The surface this nanobody covers takes in a few neighbouring strands, the helices on either side of them and the C-terminal tail, mixing hydrophobic side chains with charged ones. It belongs to a GIY-YIG domain-containing protein from a Puniceicoccaceae bacterium.

Target sequence: MSSYSQSGTWSVYIIRCADSTLYTGISTNVTRRFEEHTSSSPRSAKYLRGRTPLELIYAKEIGTQSEATIEERRIKALTKAQKLNLVAELS

Starting nanobody (VHH): QVQLQESGGGLVQPGGSLRLSCTASESVISVLRMGWYRQISGKERELVARIIPVLDRIDYSDSVKGRFTITRDNTKNTVYLQMNSLKRGDTAVYYCNAFAIIGNKPEEIWGQGTQVTVSS

The predicted pose of the binder on its target:
Amino acid sequence: MSSYSQSGTWSVYIIRCADSTLYTGISTNVTRRFEEHTSSSPRSAKYLRGRTPLELIYAKEIGTQSEATIEERRIKALTKAQKLNLVAELS
Amino acid sequence: QVQLQESGGGLVQPGGSLRLSCTASESVISVLRMGWYRQISGKERELVARIIPVLDRIDYSDSVKGRFTITRDNTKNTVYLQMNSLKRGDTAVYYCNAFAIIGNKPEEIWGQGTQVTVSS
């Protein structure tokens, strides 16, 4: 799909699970990664497998894998309310 | 590509009602917010109403509170704007707007606009 990102550009994303918990991850192709999580693929995160349905609620292009890993860690340290504020501040 | 299709505009007398609808042309991934803006002739485009589902939040401009109601059809990626007690000052082009994740980032999508004219 032409909407998928090219190799080398990393994004951070947040998924809301059926139990309302939030999962943070990084990927070079957020759409495909989300499809893997929803399809119960062997590539899906173990944490997510029992928590369907899933909702993608945040995505942001970051840059290098190292930069995206730093942003992922920062977001994981936020409270749920703070993570939801990231969604509200998207524009 | 996701496109927004608006309908429901037209000519109405003061005190009348109209219902606008807006449907995303395809269900793609995630709609983060969706709603309506308007452009009154000679002015900048302004927010009318929007829904932010993940926050269970609806925003209305002060000028329409109590008269306009935005709702969402959960099954069809559709929002509606019920406009009651219309005034001549509500005459404008009304634009549907959505903020949705496409690929790796959120994208803003605008409809082509629908004219609402309030005149006797």

None of these binders has been made or assayed; structures and binding effects alike are computed. Residues are numbered sequentially along each chain, not by an antibody scheme. Every substitution is in the binder, and each variant is built on and compared with the running best, initially the starting design.

Problem: What happens with p.Val54Leu in CDR2 and p.Pro106Ser in CDR3?

Solution: The pair is predicted to be tolerated, with no real change, and is not kept. Unlike proline, Ser106 has a backbone NH, and it forms main-chain hydrogen bonding with target Ala59. Leu54 still touches target Arg16 and Ile57, but loses valine's backbone hydrogen bond to Arg16 and its contact with Val87. Gain and loss may cancel.

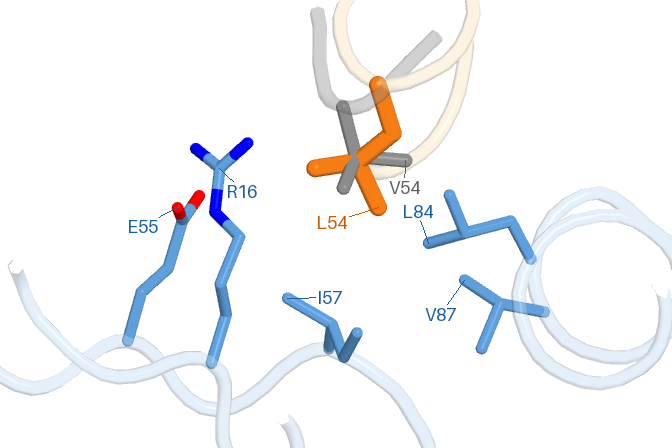
Close-up of p.Val54Leu, with the old side chain gray, the new one orange and target residues, including Arg16, Ile57 and Val87, blue. In every panel, a dashed line is a polar contact in that particular model; the text goes by what most predictions agree on, which may be fewer bonds.

Problem: What if p.Pro106Ser comes with p.Leu32Asn in CDR1 and p.Leu55Lys in CDR2?

Solution: This combination is predicted to be advantageous and becomes the running best. Where Leu32 rested on target Ile57, Asn32 hydrogen-bonds to the backbone of Ile57 and Val87. Lys55, replacing a leucine that only grazed the target, lies against its Leu84 and bonds to its Asn85. Ser106 again pairs with target Ala59. The binder shifts, and its Arg33 gains a salt bridge to target Glu89. Satisfying exposed backbone groups plausibly helps, though no substitution can be credited alone.

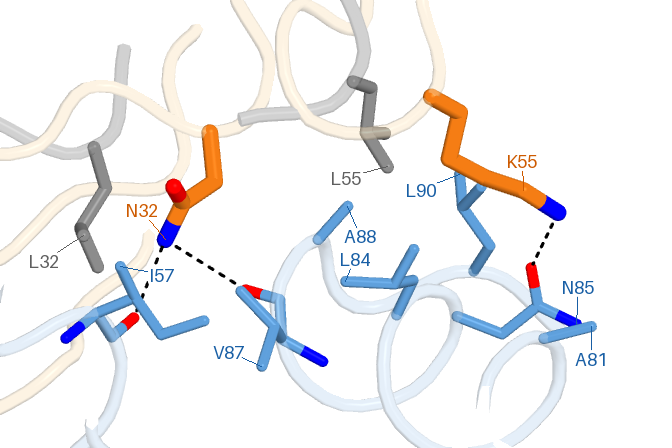
Shown are p.Leu32Asn and p.Leu55Lys with target Ile57, Leu84, Asn85 and Val87.

Problem: How do p.Arg33Phe in CDR1, p.Arg57Pro in CDR2 and p.Phe99Leu in CDR3 fare?

Solution: They are predicted to be severely damaging. Phe33 merely brushes target Ala88 and cannot replace the salt bridge to Glu89. Leu99 meets target Leu90 instead of Val87, Ala88 and Glu89, and the binder moves. Binder position 57 had little contact to lose, although proline could strain its loop.

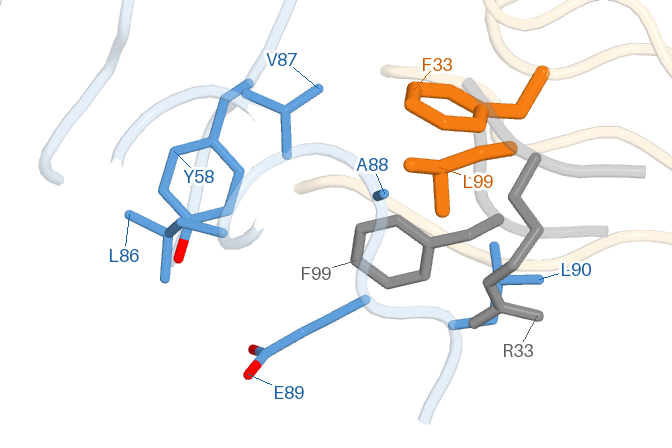
Here p.Phe99Leu and p.Arg33Phe appear with target Val87 through Leu90.

Problem: What follows from p.Phe99Tyr and p.Asn104Phe, both in CDR3?

Solution: The variant is predicted to be advantageous, and both substitutions are carried forward. Tyr99 keeps the ring's contacts with target Val87, Ala88 and Glu89 and adds a hydrogen bond to Lys60. Phe104 trades a hydrogen bond to target Thr31 for packing against Val30, Thr31, Phe34 and Leu56, a largely hydrophobic patch that should suit a ring. Binder Lys105 also gains a salt bridge to target Glu61.

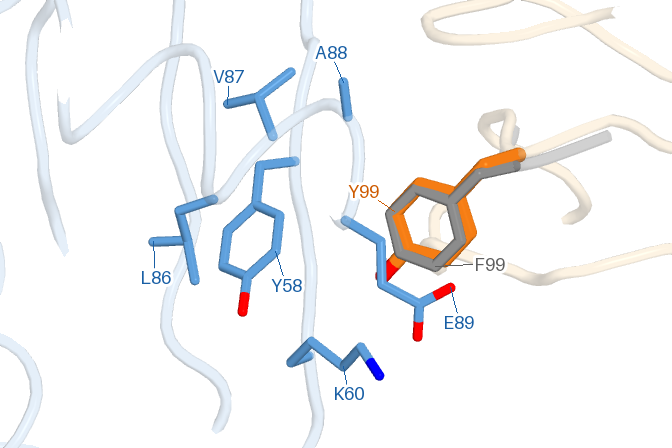
Target Lys60, Val87, Ala88 and Glu89 are drawn around p.Phe99Tyr.

Problem: What do p.Tyr99Gly and p.Ser106Asn do?

Solution: A strongly damaging effect is predicted. Gly99 has no side chain to reach target Lys60 or the tail, and binder Arg33 loses its salt bridge. Asn106 preserves the pairing with target Ala59, so the missing ring is the likelier cause.

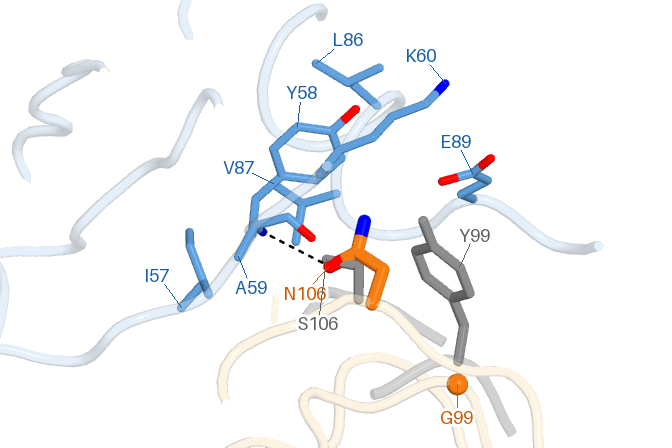
This view shows p.Ser106Asn and p.Tyr99Gly with target Ala59, Lys60 and Glu89.

Problem: How does p.Val54Leu behave alone on the running best?

Solution: It is predicted to be advantageous and joins the running best. Val54 now touches only target Leu84, whereas the longer leucine also reaches Arg16 and Ile57. The hydrogen bond that this substitution cost in the first variant is already gone, which may explain why its value depends on the background.

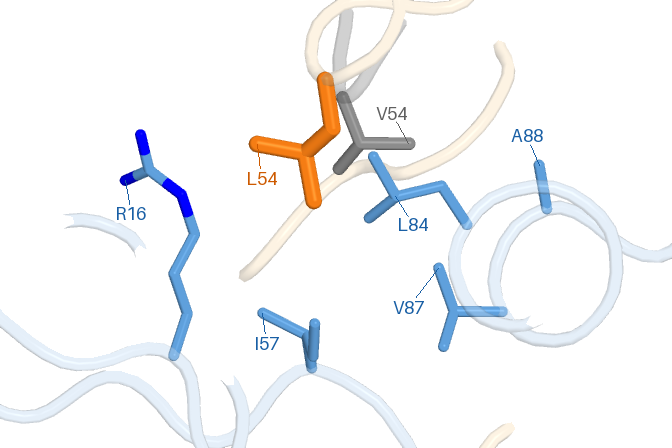
Target Arg16, Ile57 and Leu84 surround p.Val54Leu.

Problem: What comes of p.Tyr99Phe with p.Ser106Gln?

Solution: Together they are predicted to be damaging. Without the hydroxyl, Phe99 loses the bond to target Lys60 and touches only Glu89. Gln106 keeps the main-chain pairing and adds bonds to target Val87 and Glu89, but binder Asn32 lets go of target Val87 and Ala88. The new bonds apparently do not repay the losses.

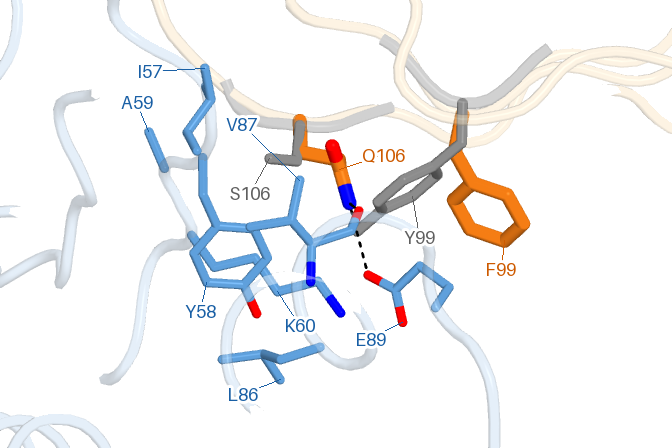
Drawn here are p.Ser106Gln and p.Tyr99Phe with target Ala59, Lys60, Val87 and Glu89.

Problem: What about p.Asn32Leu, p.Leu54Asp and p.Ser106Trp?

Solution: The set is predicted to be severely damaging. No reliable binding arrangement emerges, so new contacts cannot be read. Possible causes include losing Asn32's hydrogen bonds, putting a charge beside target Ile57 and Leu84, and crowding the strand at target Ala59.

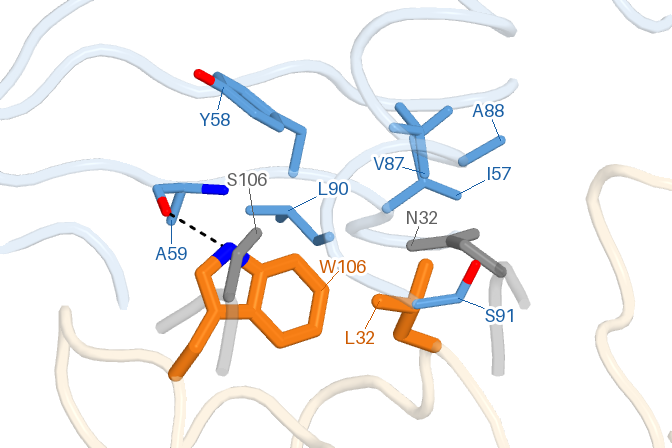
Target Ile57, Ala59 and Val87 accompany p.Ser106Trp and p.Asn32Leu.

Problem: How does the design respond to p.Lys55Thr, p.Phe104Asn and p.Ser106Val?

Solution: These are predicted to be highly damaging. Thr55 keeps target Leu84 but loses Asn85. Asn104 leaves target Thr31, Phe34 and Leu56 for Val30 and Glu61. Val106 retains main-chain pairing but has no hydroxyl, and the binder shifts. Several losses probably add up.

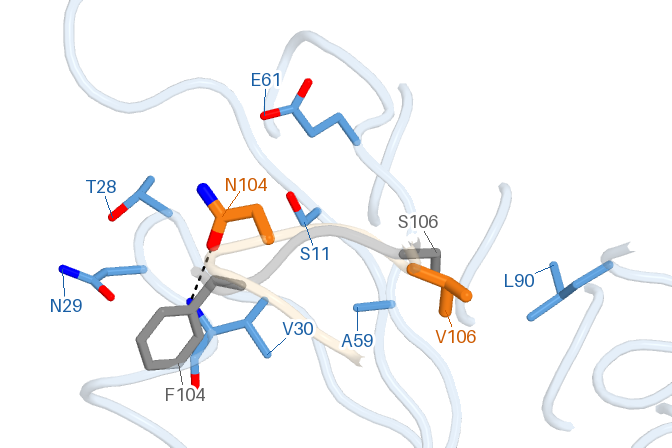
With the old binder laid onto the new pose, p.Phe104Asn and p.Ser106Val appear beside target Val30, Ala59 and Glu61.

Problem: What is the effect of p.Arg33Tyr and p.Ser106Glu?

Solution: They are predicted to be severely damaging, and the binder's placement becomes uncertain. Tyrosine removes the positive partner of target Glu89, while glutamate puts a long acidic chain where serine bonded to target Ala59. Either could be responsible.

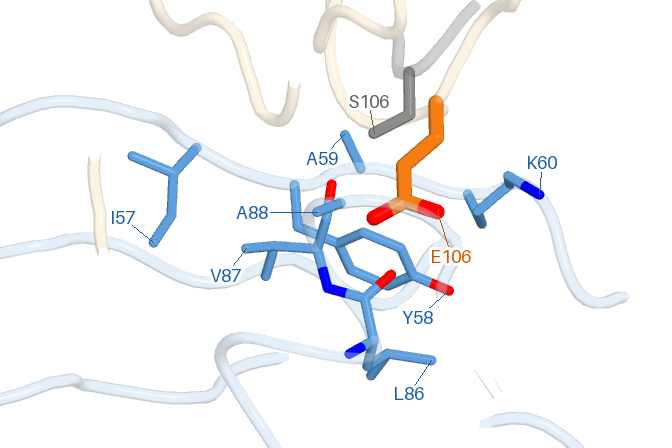
Laid onto the earlier design's pose, p.Ser106Glu is shown with target Tyr58, Ala59 and Lys60.

Problem: Where do p.Leu54Glu, p.Arg57Lys and p.Phe104Trp lead?

Solution: The variant is predicted to be strongly damaging, with no dependable model of the complex. Glu54 brings charge to a spot where leucine packed, and Trp104 may be too large for the patch around target Phe34. Binder Arg57 only skimmed target Leu90, making its conservative replacement a weaker suspect.

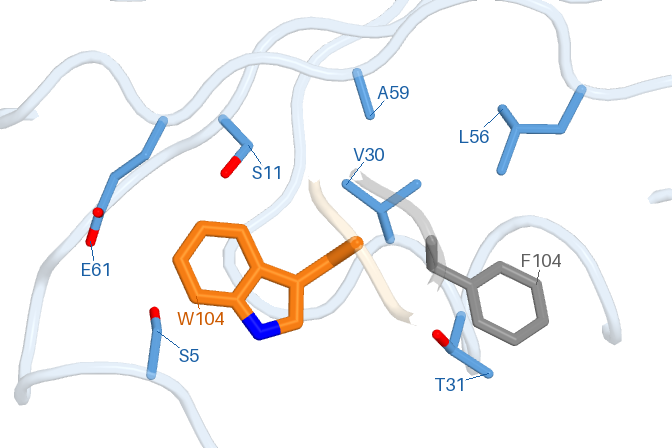
Target Val30, Thr31 and Leu56 are shown around p.Phe104Trp.

Problem: What results from p.Lys55Tyr and p.Tyr99Leu?

Solution: The pair is predicted to be damaging. Tyr55 keeps lysine's partners and also reaches target Ala81 and Leu90. Leu99, however, loses target Lys60 and Val87, while binder Asn32 and Arg33 give up some bonding to the target's backbone. Wider contact at one position seems unable to offset a loosened network.

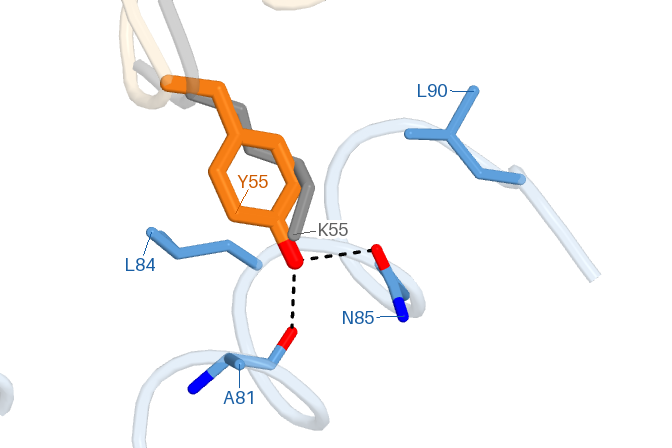
Here p.Lys55Tyr sits among target Ala81, Leu84, Asn85 and Leu90.

Problem: How do p.Arg33Trp and, in CDR2, p.Ile52Pro turn out?

Solution: They are predicted to be very damaging, leaving no trustworthy pose. Tryptophan cannot reproduce arginine's salt bridge to target Glu89. Proline replaces an isoleucine that leaned on target Leu90, and may also distort CDR2.

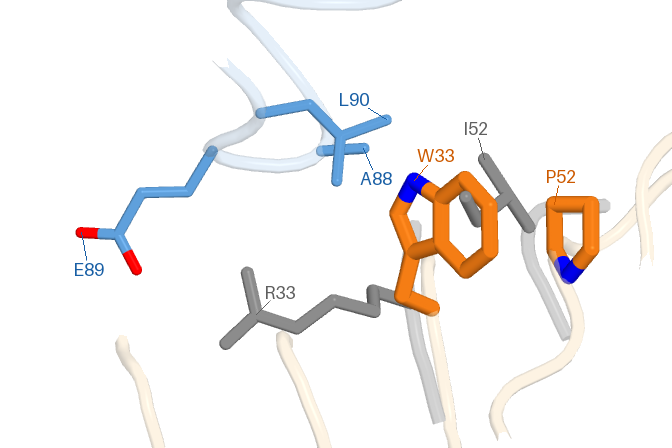
Overlaid on the earlier design's pose, p.Arg33Trp and p.Ile52Pro face target Ala88, Glu89 and Leu90.

Problem: What happens with p.Asn32Leu, p.Phe104Asn and p.Ser106Asn?

Solution: This combination is predicted to be severely damaging. Leu32 touches target Ile57 without asparagine's hydrogen bonds, and Asn104 again abandons target Phe34 and Leu56. Asn106 holds on to target Ala59. As the binder shifts, its Ile29 occupies the vacated patch, apparently without making up the loss.

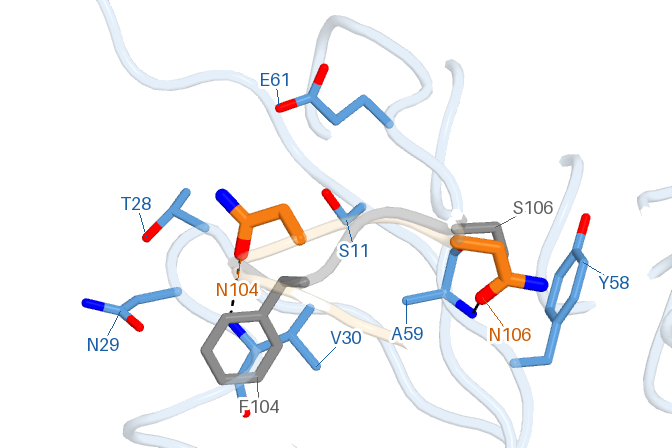
Target Val30, Ala59 and Glu61 frame p.Phe104Asn and p.Ser106Asn, with the old binder laid onto the new pose.

Problem: What does p.Glu108Tyr in CDR3 do alone?

Solution: It is predicted to be damaging. Glu108 sits near the like charge of target Glu89, and Tyr108 replaces that apparent repulsion with packing and a hydrogen bond. Yet binder Arg33 loses its salt bridge to the same glutamate, suggesting that tyrosine competes for a partner already well used.

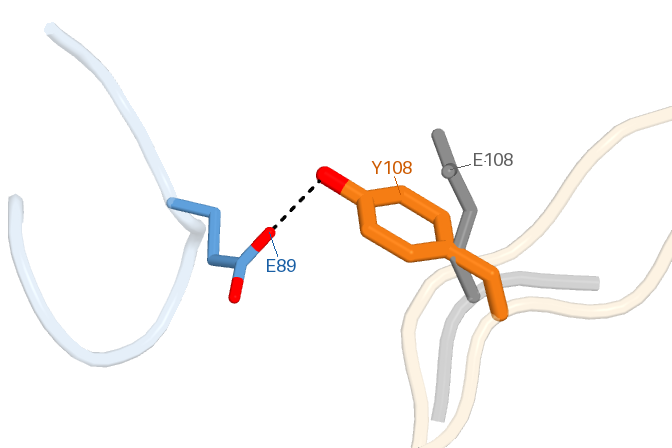
Target Glu89 is drawn beside p.Glu108Tyr.

Problem: How does p.Ser106Tyr fare by itself?

Solution: The substitution is predicted to be severely damaging, and the binder cannot be placed with confidence. Serine lies close against target Ala59 and Lys60, so a bulky ring probably prevents the main chains from pairing.

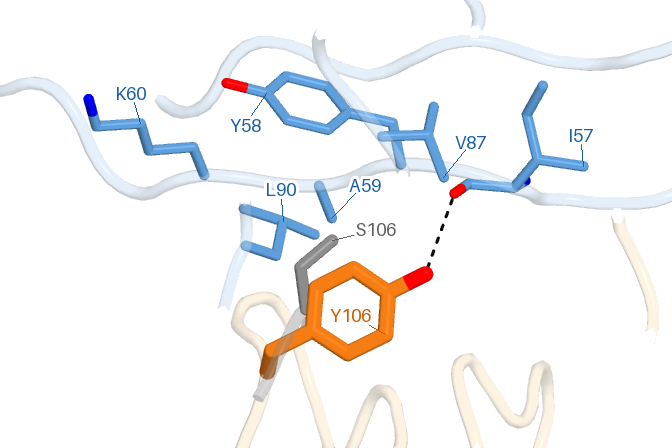
This close-up shows p.Ser106Tyr with target Tyr58, Ala59 and Lys60.

Problem: And p.Lys105Trp, next door in CDR3?

Solution: A strongly damaging effect is predicted. Trp105 spreads over target Ser11, Ala59, Lys60 and Glu61 but forfeits lysine's salt bridge to Glu61. On this mostly polar surface, complementary charge seems worth more than added packing.

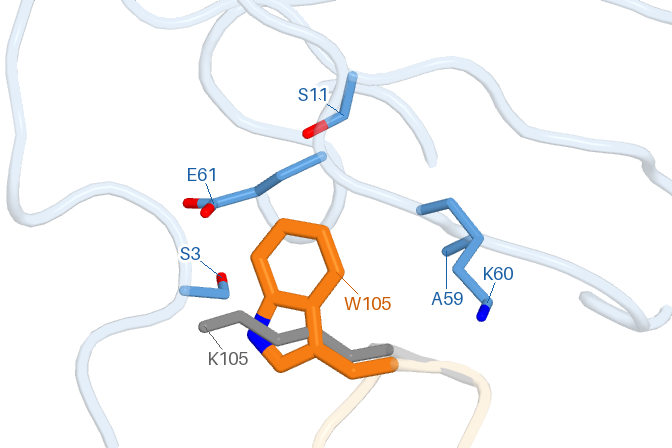
Around p.Lys105Trp lie target Ser11, Ala59, Lys60 and Glu61.

Problem: What comes of p.Asn32Arg, p.Arg33Lys and p.Tyr99Asn?

Solution: They are predicted to be highly damaging, and no convincing complex results. All three original residues engaged the target between Val87 and Glu89. Arg32 may be too long, Lys33 keeps the charge with fewer hydrogen-bond donors, and Asn99 lacks the ring, but their effects cannot be separated.

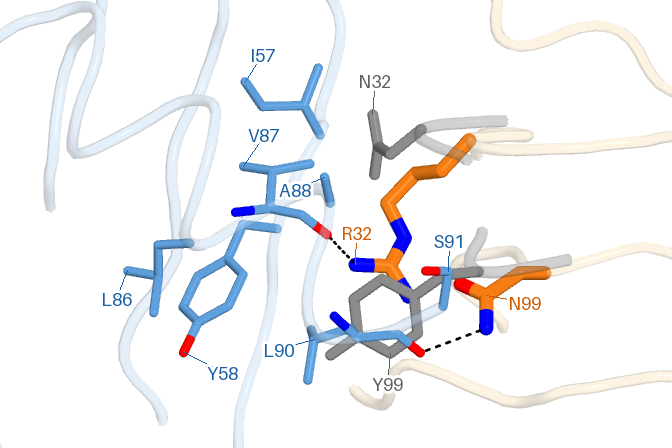
Shown are p.Asn32Arg and p.Tyr99Asn with target Ile57, Val87 and Ala88.

Problem: What does p.Arg33Asp do?

Solution: It is predicted to be severely damaging, with the binding arrangement left unresolved. Arginine bonded to the backbone of target Ala88 and Glu89 and paired with the latter's charge. Aspartate cannot donate those bonds and would presumably repel the glutamate.

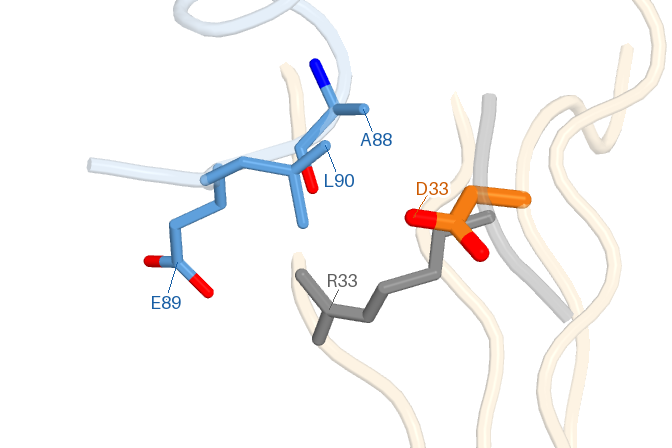
On the earlier design's pose, p.Arg33Asp is drawn with target Ala88, Glu89 and Leu90.

The overall best design carries p.Leu32Asn, p.Val54Leu, p.Leu55Lys, p.Phe99Tyr, p.Asn104Phe and p.Pro106Ser. Together these are predicted to be highly advantageous over the start, with a confidently modelled interface.

Final sequence: QVQLQESGGGLVQPGGSLRLSCTASESVISVNRMGWYRQISGKERELVARIIPLKDRIDYSDSVKGRFTITRDNTKNTVYLQMNSLKRGDTAVYYCNAYAIIGFKSEEIWGQGTQVTVSS

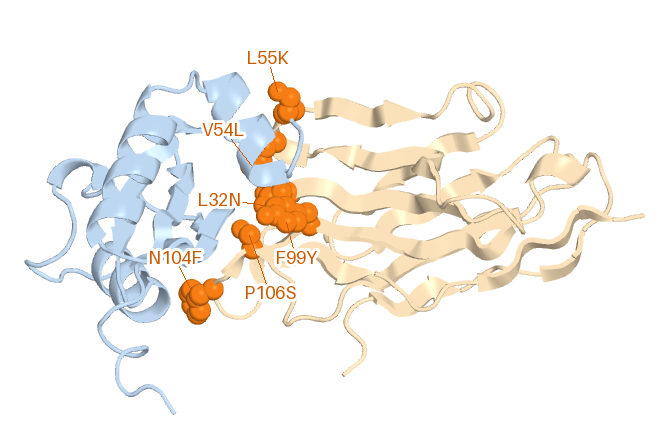
The whole final complex, with the target pale blue, the binder pale orange and side chains that differ from the start as orange spheres.

What, then, does this target want? Near its C-terminus, the predictions favor a network of binder side chains: Asn32 bridging the backbone of target Ile57 and Val87, Arg33 pairing with target Glu89, and Tyr99 laying its ring on that stretch while bonding to target Lys60. Along the strand, they favor a small serine at binder position 106 against target Ala59, and a positive Lys105 opposite target Glu61.

Hydrophobic side chains are favored where the target offers a matching surface, with Leu54 against target Ile57 and Leu84, and Phe104 against target Phe34 and Leu56. Binder Lys55 adds a hydrogen bond to target Asn85. Support for binder positions 32, 55, 99 and 104 comes only from combined substitutions and is less direct.

The predictions argue against replacing the binder's Arg33 or Lys105, removing its rings at 99 and 104, or placing an acid at 54 or a bulky ring at 106. They also disfavor extra contacts, such as those of tyrosine at 108, that come at the price of an existing salt bridge.